The starting design was a 63-residue helical minibinder directed at nicotinic acid mononucleotide adenyltransferase from Flavobacteriales.

Target sequence: MDKLLSLLLGVLFLQISCNSKLNQYREVSDSQRHRHGKWIEKDNVAGGEFLMKGKYKNGEKAGIWRTYYNGDLFQKDRIKDSIILTKIYFPDGKIKERGQSKLIITNDLRHWFYFGDWKYYNQNGELQYIKTYHPNNQFDSISFLK

Starting binder: MESKEEALKLLAEAVEENPFKGNRDLANMFRRLIFVLEGGSPAPSDEVAEEAMKFIKEVKKKQ

Folding the sequences together gives this model.
Amino acid sequence: MDKLLSLLLGVLFLQISCNSKLNQYREVSDSQRHRHGKWIEKDNVAGGEFLMKGKYKNGEKAGIWRTYYNGDLFQKDRIKDSIILTKIYFPDGKIKERGQSKLIITNDLRHWFYFGDWKYYNQNGELQYIKTYHPNNQFDSISFLK
Amino acid sequence: MESKEEALKLLAEAVEENPFKGNRDLANMFRRLIFVLEGGSPAPSDEVAEEAMKFIKEVKKKQ
Repeated sequence: MDKLLSLLLGVLFLQISCNSKLNQYREVSDSQRHRHGKWIEKDNVAGGEFLMKGKYKNGEKAGIWRTYYNGDLFQKDRIKDSIILTKIYFPDGKIKERGQSKLIITNDLRHWFYFGDWKYYNQNGELQYIKTYHPNNQFDSISFLK
Repeated sequence: MESKEEALKLLAEAVEENPFKGNRDLANMFRRLIFVLEGGSPAPSDEVAEEAMKFIKEVKKKQ
């Protein structure tokens, strides 16, 4: 009992210390590491700065990822299994486009492709058209009159 | 400007055709570049468009 309690307290102390920080890595081998846990990433695009916030699990993005420009939400991705649900926003917070993609990862291949309907909206929140992606990543356009 | 319009056209085509070979981060970078060129950037649009054209050329060259 006393030895188990001491071991559990030691493990808890180390776990708290290790899990309190952002932008952490977990070692996979002697010279290799993967991103792990909560991350904040930056992208500087021709004078514009974006912040991307989310989590890594086993070196891959997982859960909800949000991309901000000057505090305004630009993009939201919900990642579950191999499927990524994506929303892109106008600066005023209305949805500009939404759709889904799939990321399949094997030992030797990363394959990312759009599938199903991608919906595109105008500034008034009205659906303009839909692009439907087929299994070979081809698409066609459908315009809606509102 | 002509180079801005050309850059937006090429970026939109690239995002729709998805030439990124499983590199989702690169595709998302293109989406952010479109946003900047459409007036989301504090930088002058001509400089942004020139940078975008250079980037597009480098991506296509490595394909």

The binder laid its second helix across the target's strands. From this helix, R31, R32 and E38 formed salt bridges with target E97, D43 and K96, respectively, while F35 and V36 rested on a largely aromatic surface around target F50. In the first helix, E16 paired with target K131, and N18 lay against target W112 and Y114. All structures and outcomes described here were computed, and none was confirmed by experiment.

## Trial 1: N18I and S41A

Together, N18I and S41A were predicted to be tolerated, scoring level with the starting design. N18 had hydrogen-bonded to the backbone of target W112 and packed against target W112, Y114 and N137, whereas isoleucine only grazed W112. In the binder's loop, A41 exchanged serine's hydrogen bond to the target A46 backbone for packing on target Y69. Gains and losses may have cancelled, and neither substitution was kept.

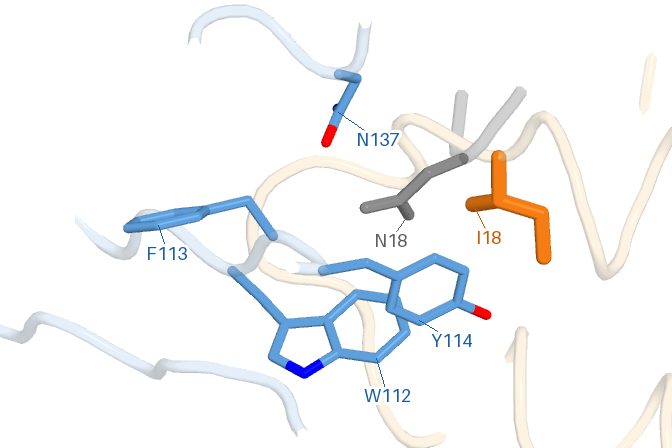
N18I near target W112, Y114 and N137, with the old side chain gray, the new one orange and target residues blue. The close-ups each come from a single predicted structure, whose polar contacts are dashed; the discussion ignores those that don't recur across predictions.

## Trial 2: R32H

Predicted binding was weaker with R32H. In the second helix, arginine had paired with target D43 while packing against target F50, M52 and F74. Histidine, shorter and mostly neutral, probably could not fill both roles, although the variant had no reliable pose in which to check this.

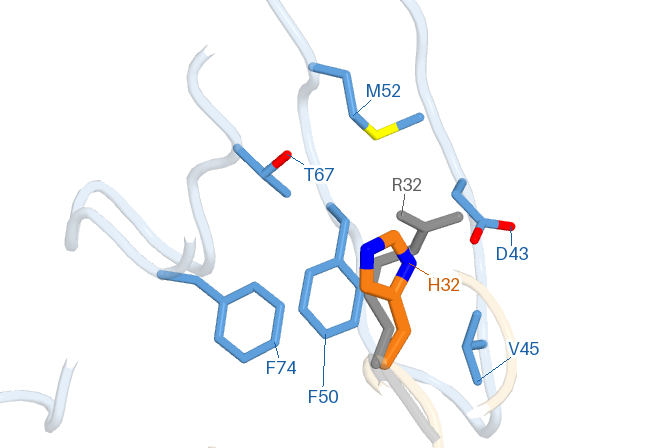
R32H among target D43, F50, M52 and F74.

## Trial 3: K21Q and E38I

The combination of K21Q and E38I scored below the starting design and could not be placed with confidence. K21, in the first helix, had only brushed target R110, but E38 had formed a salt bridge with target K96. Losing that charge pair was a plausible cause, though the substitutions were not tested separately.

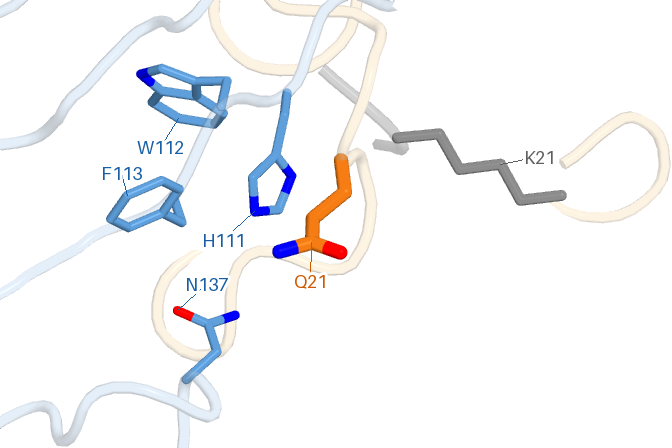
K21Q near target H111, W112 and N137, with the variant laid onto the earlier pose.

## Trial 4: R31A and E38L

R31A with E38L was predicted to be severely damaging. R31 had paired with target E97, hydrogen-bonded to target Y114 and packed on target W118, all beyond alanine's reach. Leucine likewise offered no charge for target K96. No dependable pose emerged, and the loss could not be apportioned between the two.

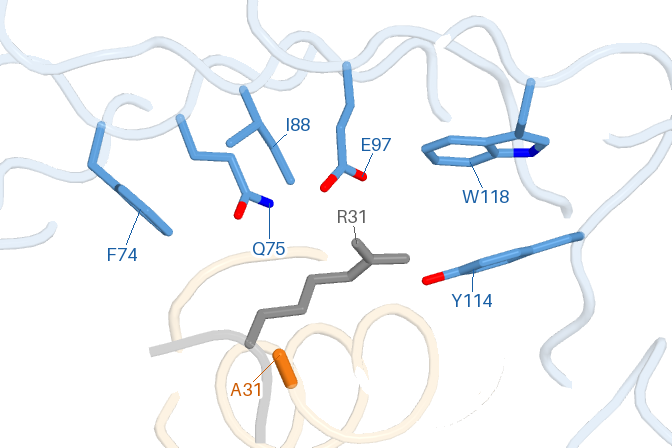
R31A near target E97, Y114 and W118.

## Trial 5: S41V

S41V left predicted binding essentially unchanged and was not adopted. Valine gave up the loop's hydrogen bond to the target A46 backbone and found no lasting contact of its own, suggesting that the bond contributed little.

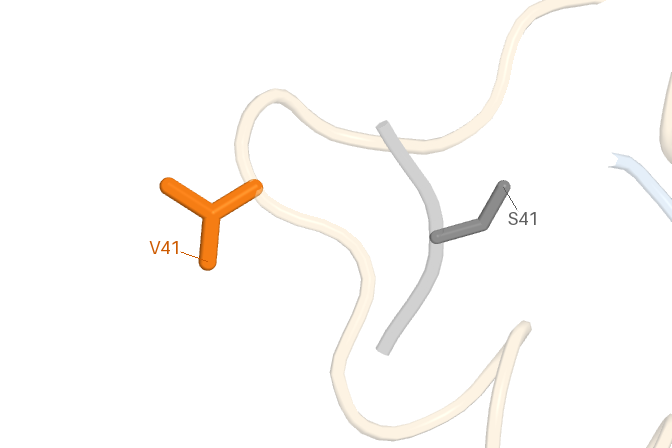
S41V, with the old binder laid onto the new pose and no target residue close enough to draw.

## Trial 6: R32I and E38P

With R32I and E38P, the design scored far below the start, and its placement was uncertain. The pair removed the charges that had met target D43 and K96. Proline, lacking a backbone amide hydrogen, may also have disturbed the end of the second helix.

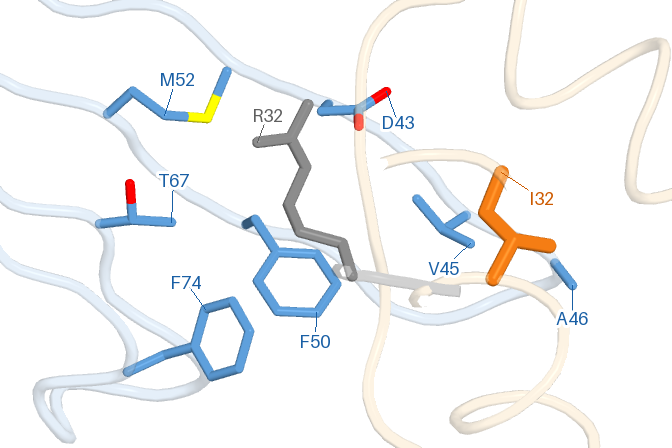
R32I near target D43, F50, M52 and F74, with the variant laid onto the earlier pose.

## Trial 7: R31W

Predicted binding became much weaker with R31W, and no trustworthy pose was found. Despite aromatic neighbours such as target Y114 and W118, the site apparently called for a flexible, positive side chain. Tryptophan's rigid ring could not replace arginine's salt bridge with target E97.

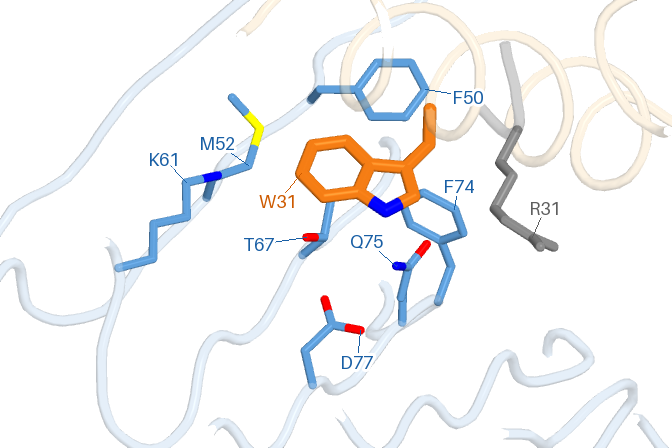
R31W near target F74, Q75 and D77.

## Trial 8: V48I

V48I was predicted to be advantageous and gave the current lead. In the third helix, valine had scarcely reached target A46, whereas isoleucine, one carbon larger, packed against it. This closer nonpolar fit may explain the gain, which came even though binder N18 lost its hydrogen bond to the target W112 backbone.

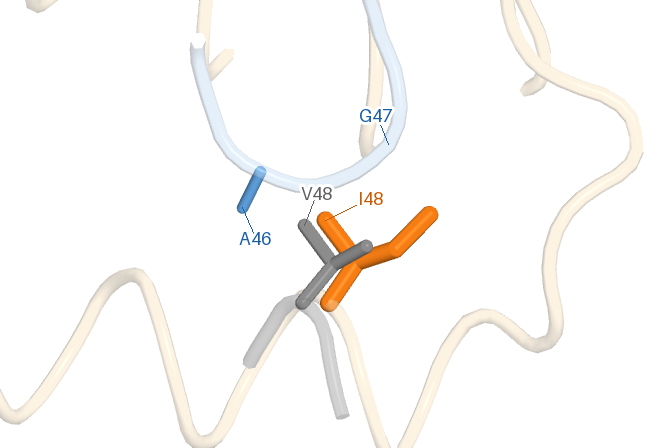
V48I beside target A46 and G47.

## Trial 9: R32Y

R32Y scored far below the current lead and yielded no reliable pose. Tyrosine might have seemed a match for target F50 and F74, but it lacked the charge with which arginine engaged target D43. As with histidine, a ring appeared to be a poor replacement.

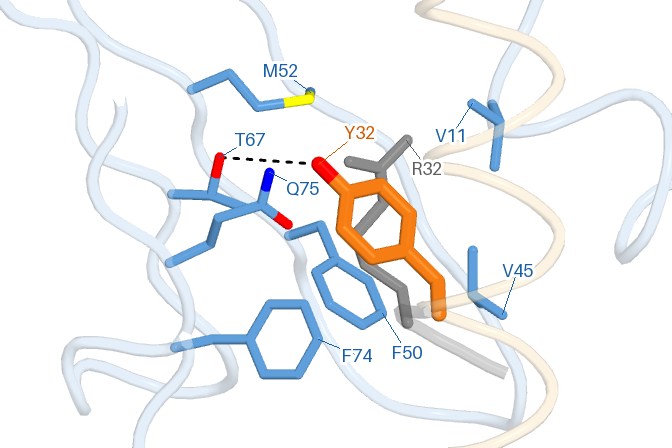
R32Y near target F50, M52 and F74.

## Trial 10: P19I

P19I made predicted binding stronger and was carried forward. Proline, in the first helix, had made no persistent target contact. Isoleucine packed against target W112 and Y114, and its backbone hydrogen-bonded to target N137. The binder also shifted, bringing its V36 and S41 against target Y69 while its V15 lost a backbone hydrogen bond to target Y114. Covering the aromatic patch probably helped, though the shift may have contributed too.

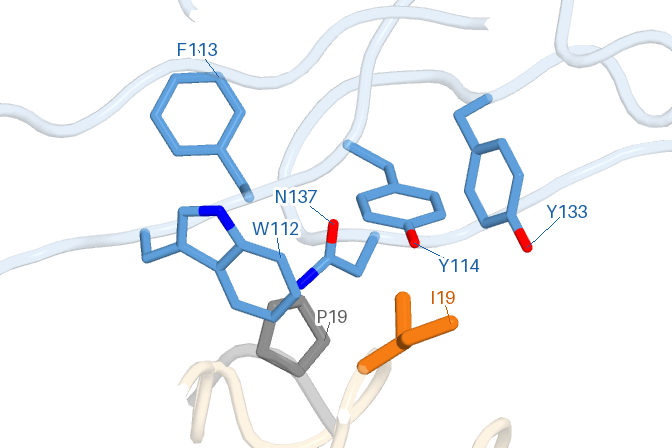
P19I among target W112, Y114, Y133 and N137.

## Trial 11: R31K and E51Q

Introduced together, R31K and E51Q scored above the current lead, and both were retained. Lysine no longer packed on target F74 but preserved arginine's salt bridge with target E97, hydrogen bond to target Y114 and packing on target I88. In the third helix, E51 had lacked a stable contact, and glutamine lightly touched target A46. These small changes did not reveal which substitution helped, but lysine could evidently serve at position 31.

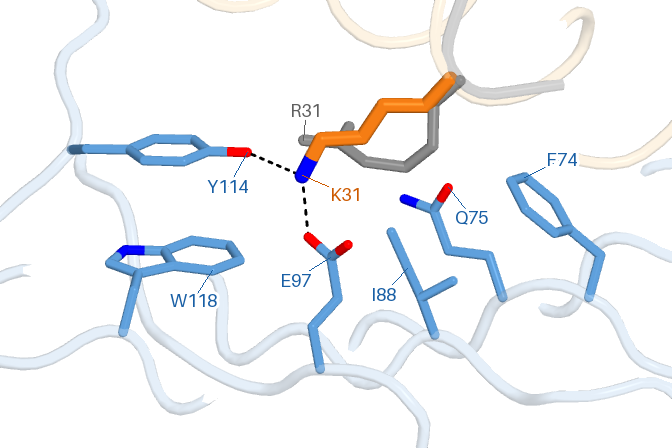
R31K near target F74, I88, E97 and Y114.

## Trial 12: L33R

L33R was predicted to be advantageous and joined the current lead. By this stage, leucine in the second helix made only glancing contact with target V45. Arginine packed against V45 and formed a salt bridge with target D43, already the partner of binder R32. Its long hydrocarbon stem and charged tip seemed well suited to neighbouring nonpolar and acidic residues. Binder S41 meanwhile lost its hydrogen bond to target A46.

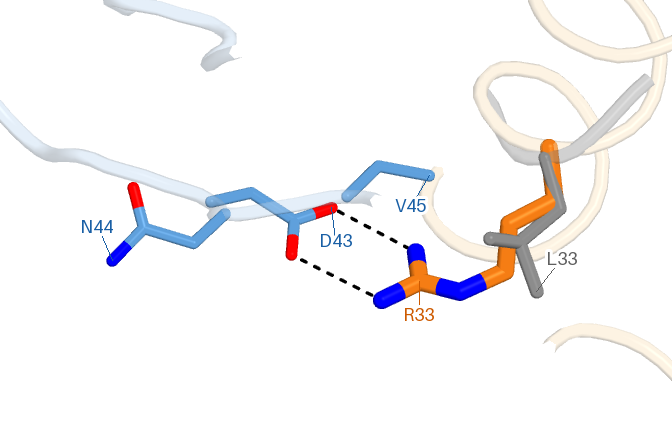
L33R beside target D43, N44 and V45.

## Trial 13: R32H

Tried on the current lead, R32H made predicted binding much weaker, again without a dependable pose. Although binder R33 was now available to pair with target D43, it did not compensate. This suggested that R32 mattered for its particular position and its packing on target F50, M52 and F74, as well as for its charge.

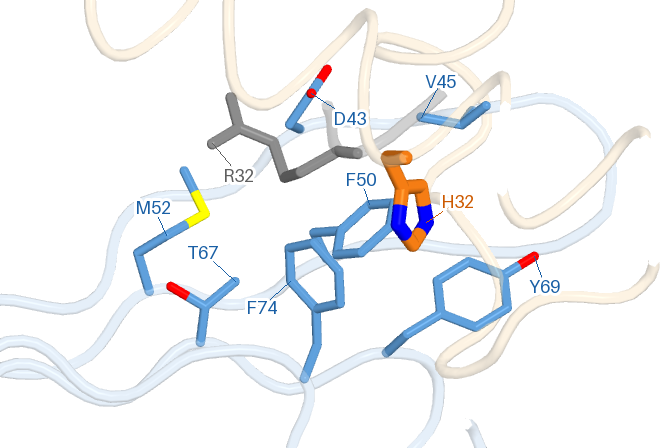
R32H near target D43, F50, M52 and F74, with the variant laid onto the earlier pose.

## Trial 14: K57E

K57E was predicted to be highly damaging, leaving the binder's placement unresolved. K57, in the third helix, had no consistent contact with the target, so the contacts did not explain the result. Reversing its charge may have altered the binder's own stability or overall electrostatics.

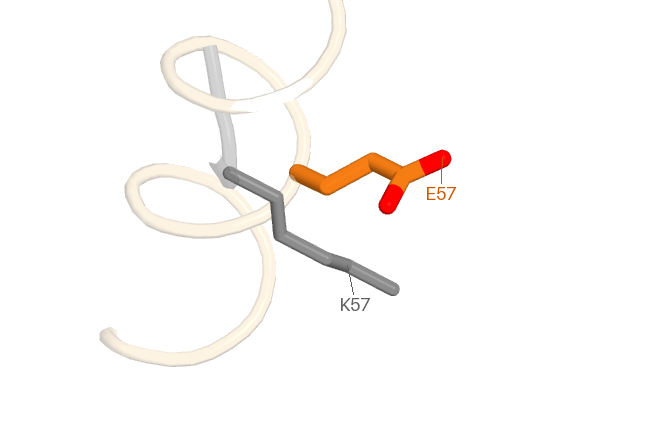
K57E, with the variant laid onto the earlier pose and no target residue close enough to draw.

## Trial 15: F20R

The F20R variant scored far below the current lead and had no convincing pose. F20, in the first helix, had not steadily touched the target either. It might have supported the binder's fold beside I19, a role poorly suited to charged arginine, but this remained conjecture.

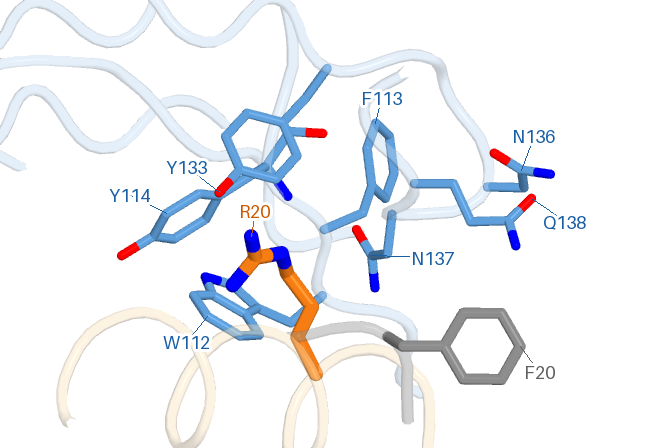
F20R near target W112, Y114, Y133 and N137, with the variant laid onto the earlier pose.

## Trial 16: Q51L

Q51L led to much weaker predicted binding. Glutamine in the third helix had come to pack on target A46, whereas leucine held no lasting contact. The binder shifted, losing the hydrogen bond from its K31 to target Y114 and the packing of its S41 on target Y69. The cost may therefore have spread well beyond the substituted residue.

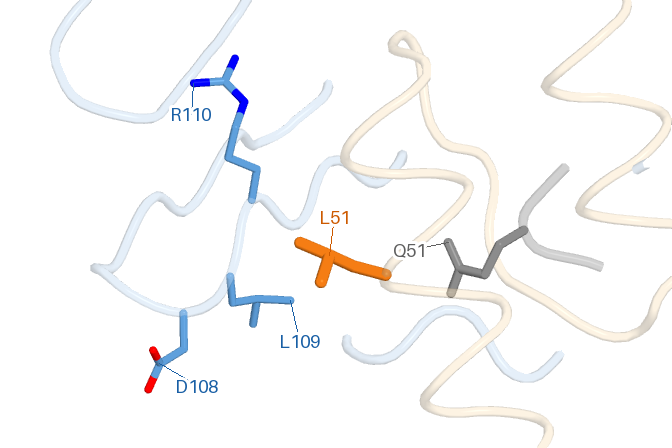
Q51L near target D108, L109 and R110, with the old binder laid onto the new pose.

## The final design

The best design came from trial 12 and carried P19I, R31K, L33R, V48I and E51Q. It scored far above the start, with a confidently modelled interface.

Final binder: MESKEEALKLLAEAVEENIFKGNRDLANMFKRRIFVLEGGSPAPSDEIAEQAMKFIKEVKKKQ

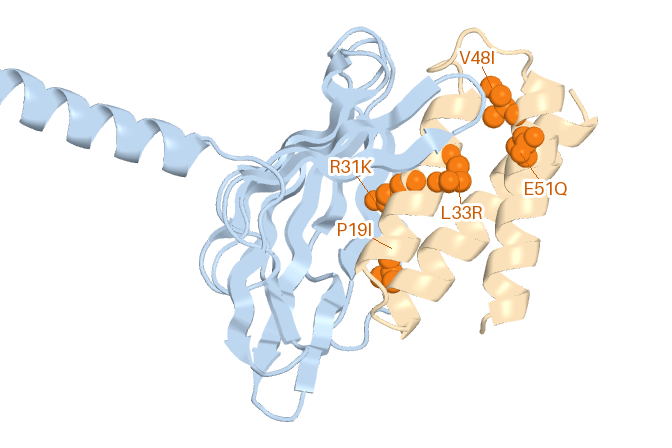
The whole final complex, with the target pale blue, the binder pale orange and side chains differing from the start as orange spheres.

## What the target wants

The predictions favored a second helix bearing long, charged side chains alongside nonpolar ones. Position 32 called for arginine, pairing with target D43 while lying on target F50, M52 and F74, and arginine at 33 added to that pairing. Position 31 suited lysine or arginine, reaching target E97 and Y114. Glutamate at 38, facing target K96, appeared worth keeping, although it was only ever replaced alongside another residue.

Binder F35 and V36 covered the surface around target F50 and Y69, and binder E16 paired with target K131, but none was varied. At the flanks, the predictions favored isoleucine at 19 against target W112 and Y114, isoleucine at 48 near target A46, and glutamine over leucine at 51. Loop position 41 was permissive toward the small residues tried.

The predictions argued against aromatic rings at 31 or 32 and against removing the second helix's salt bridges. They also disfavored F20R and K57E, a reminder that a residue without steady target contacts was not necessarily free to change.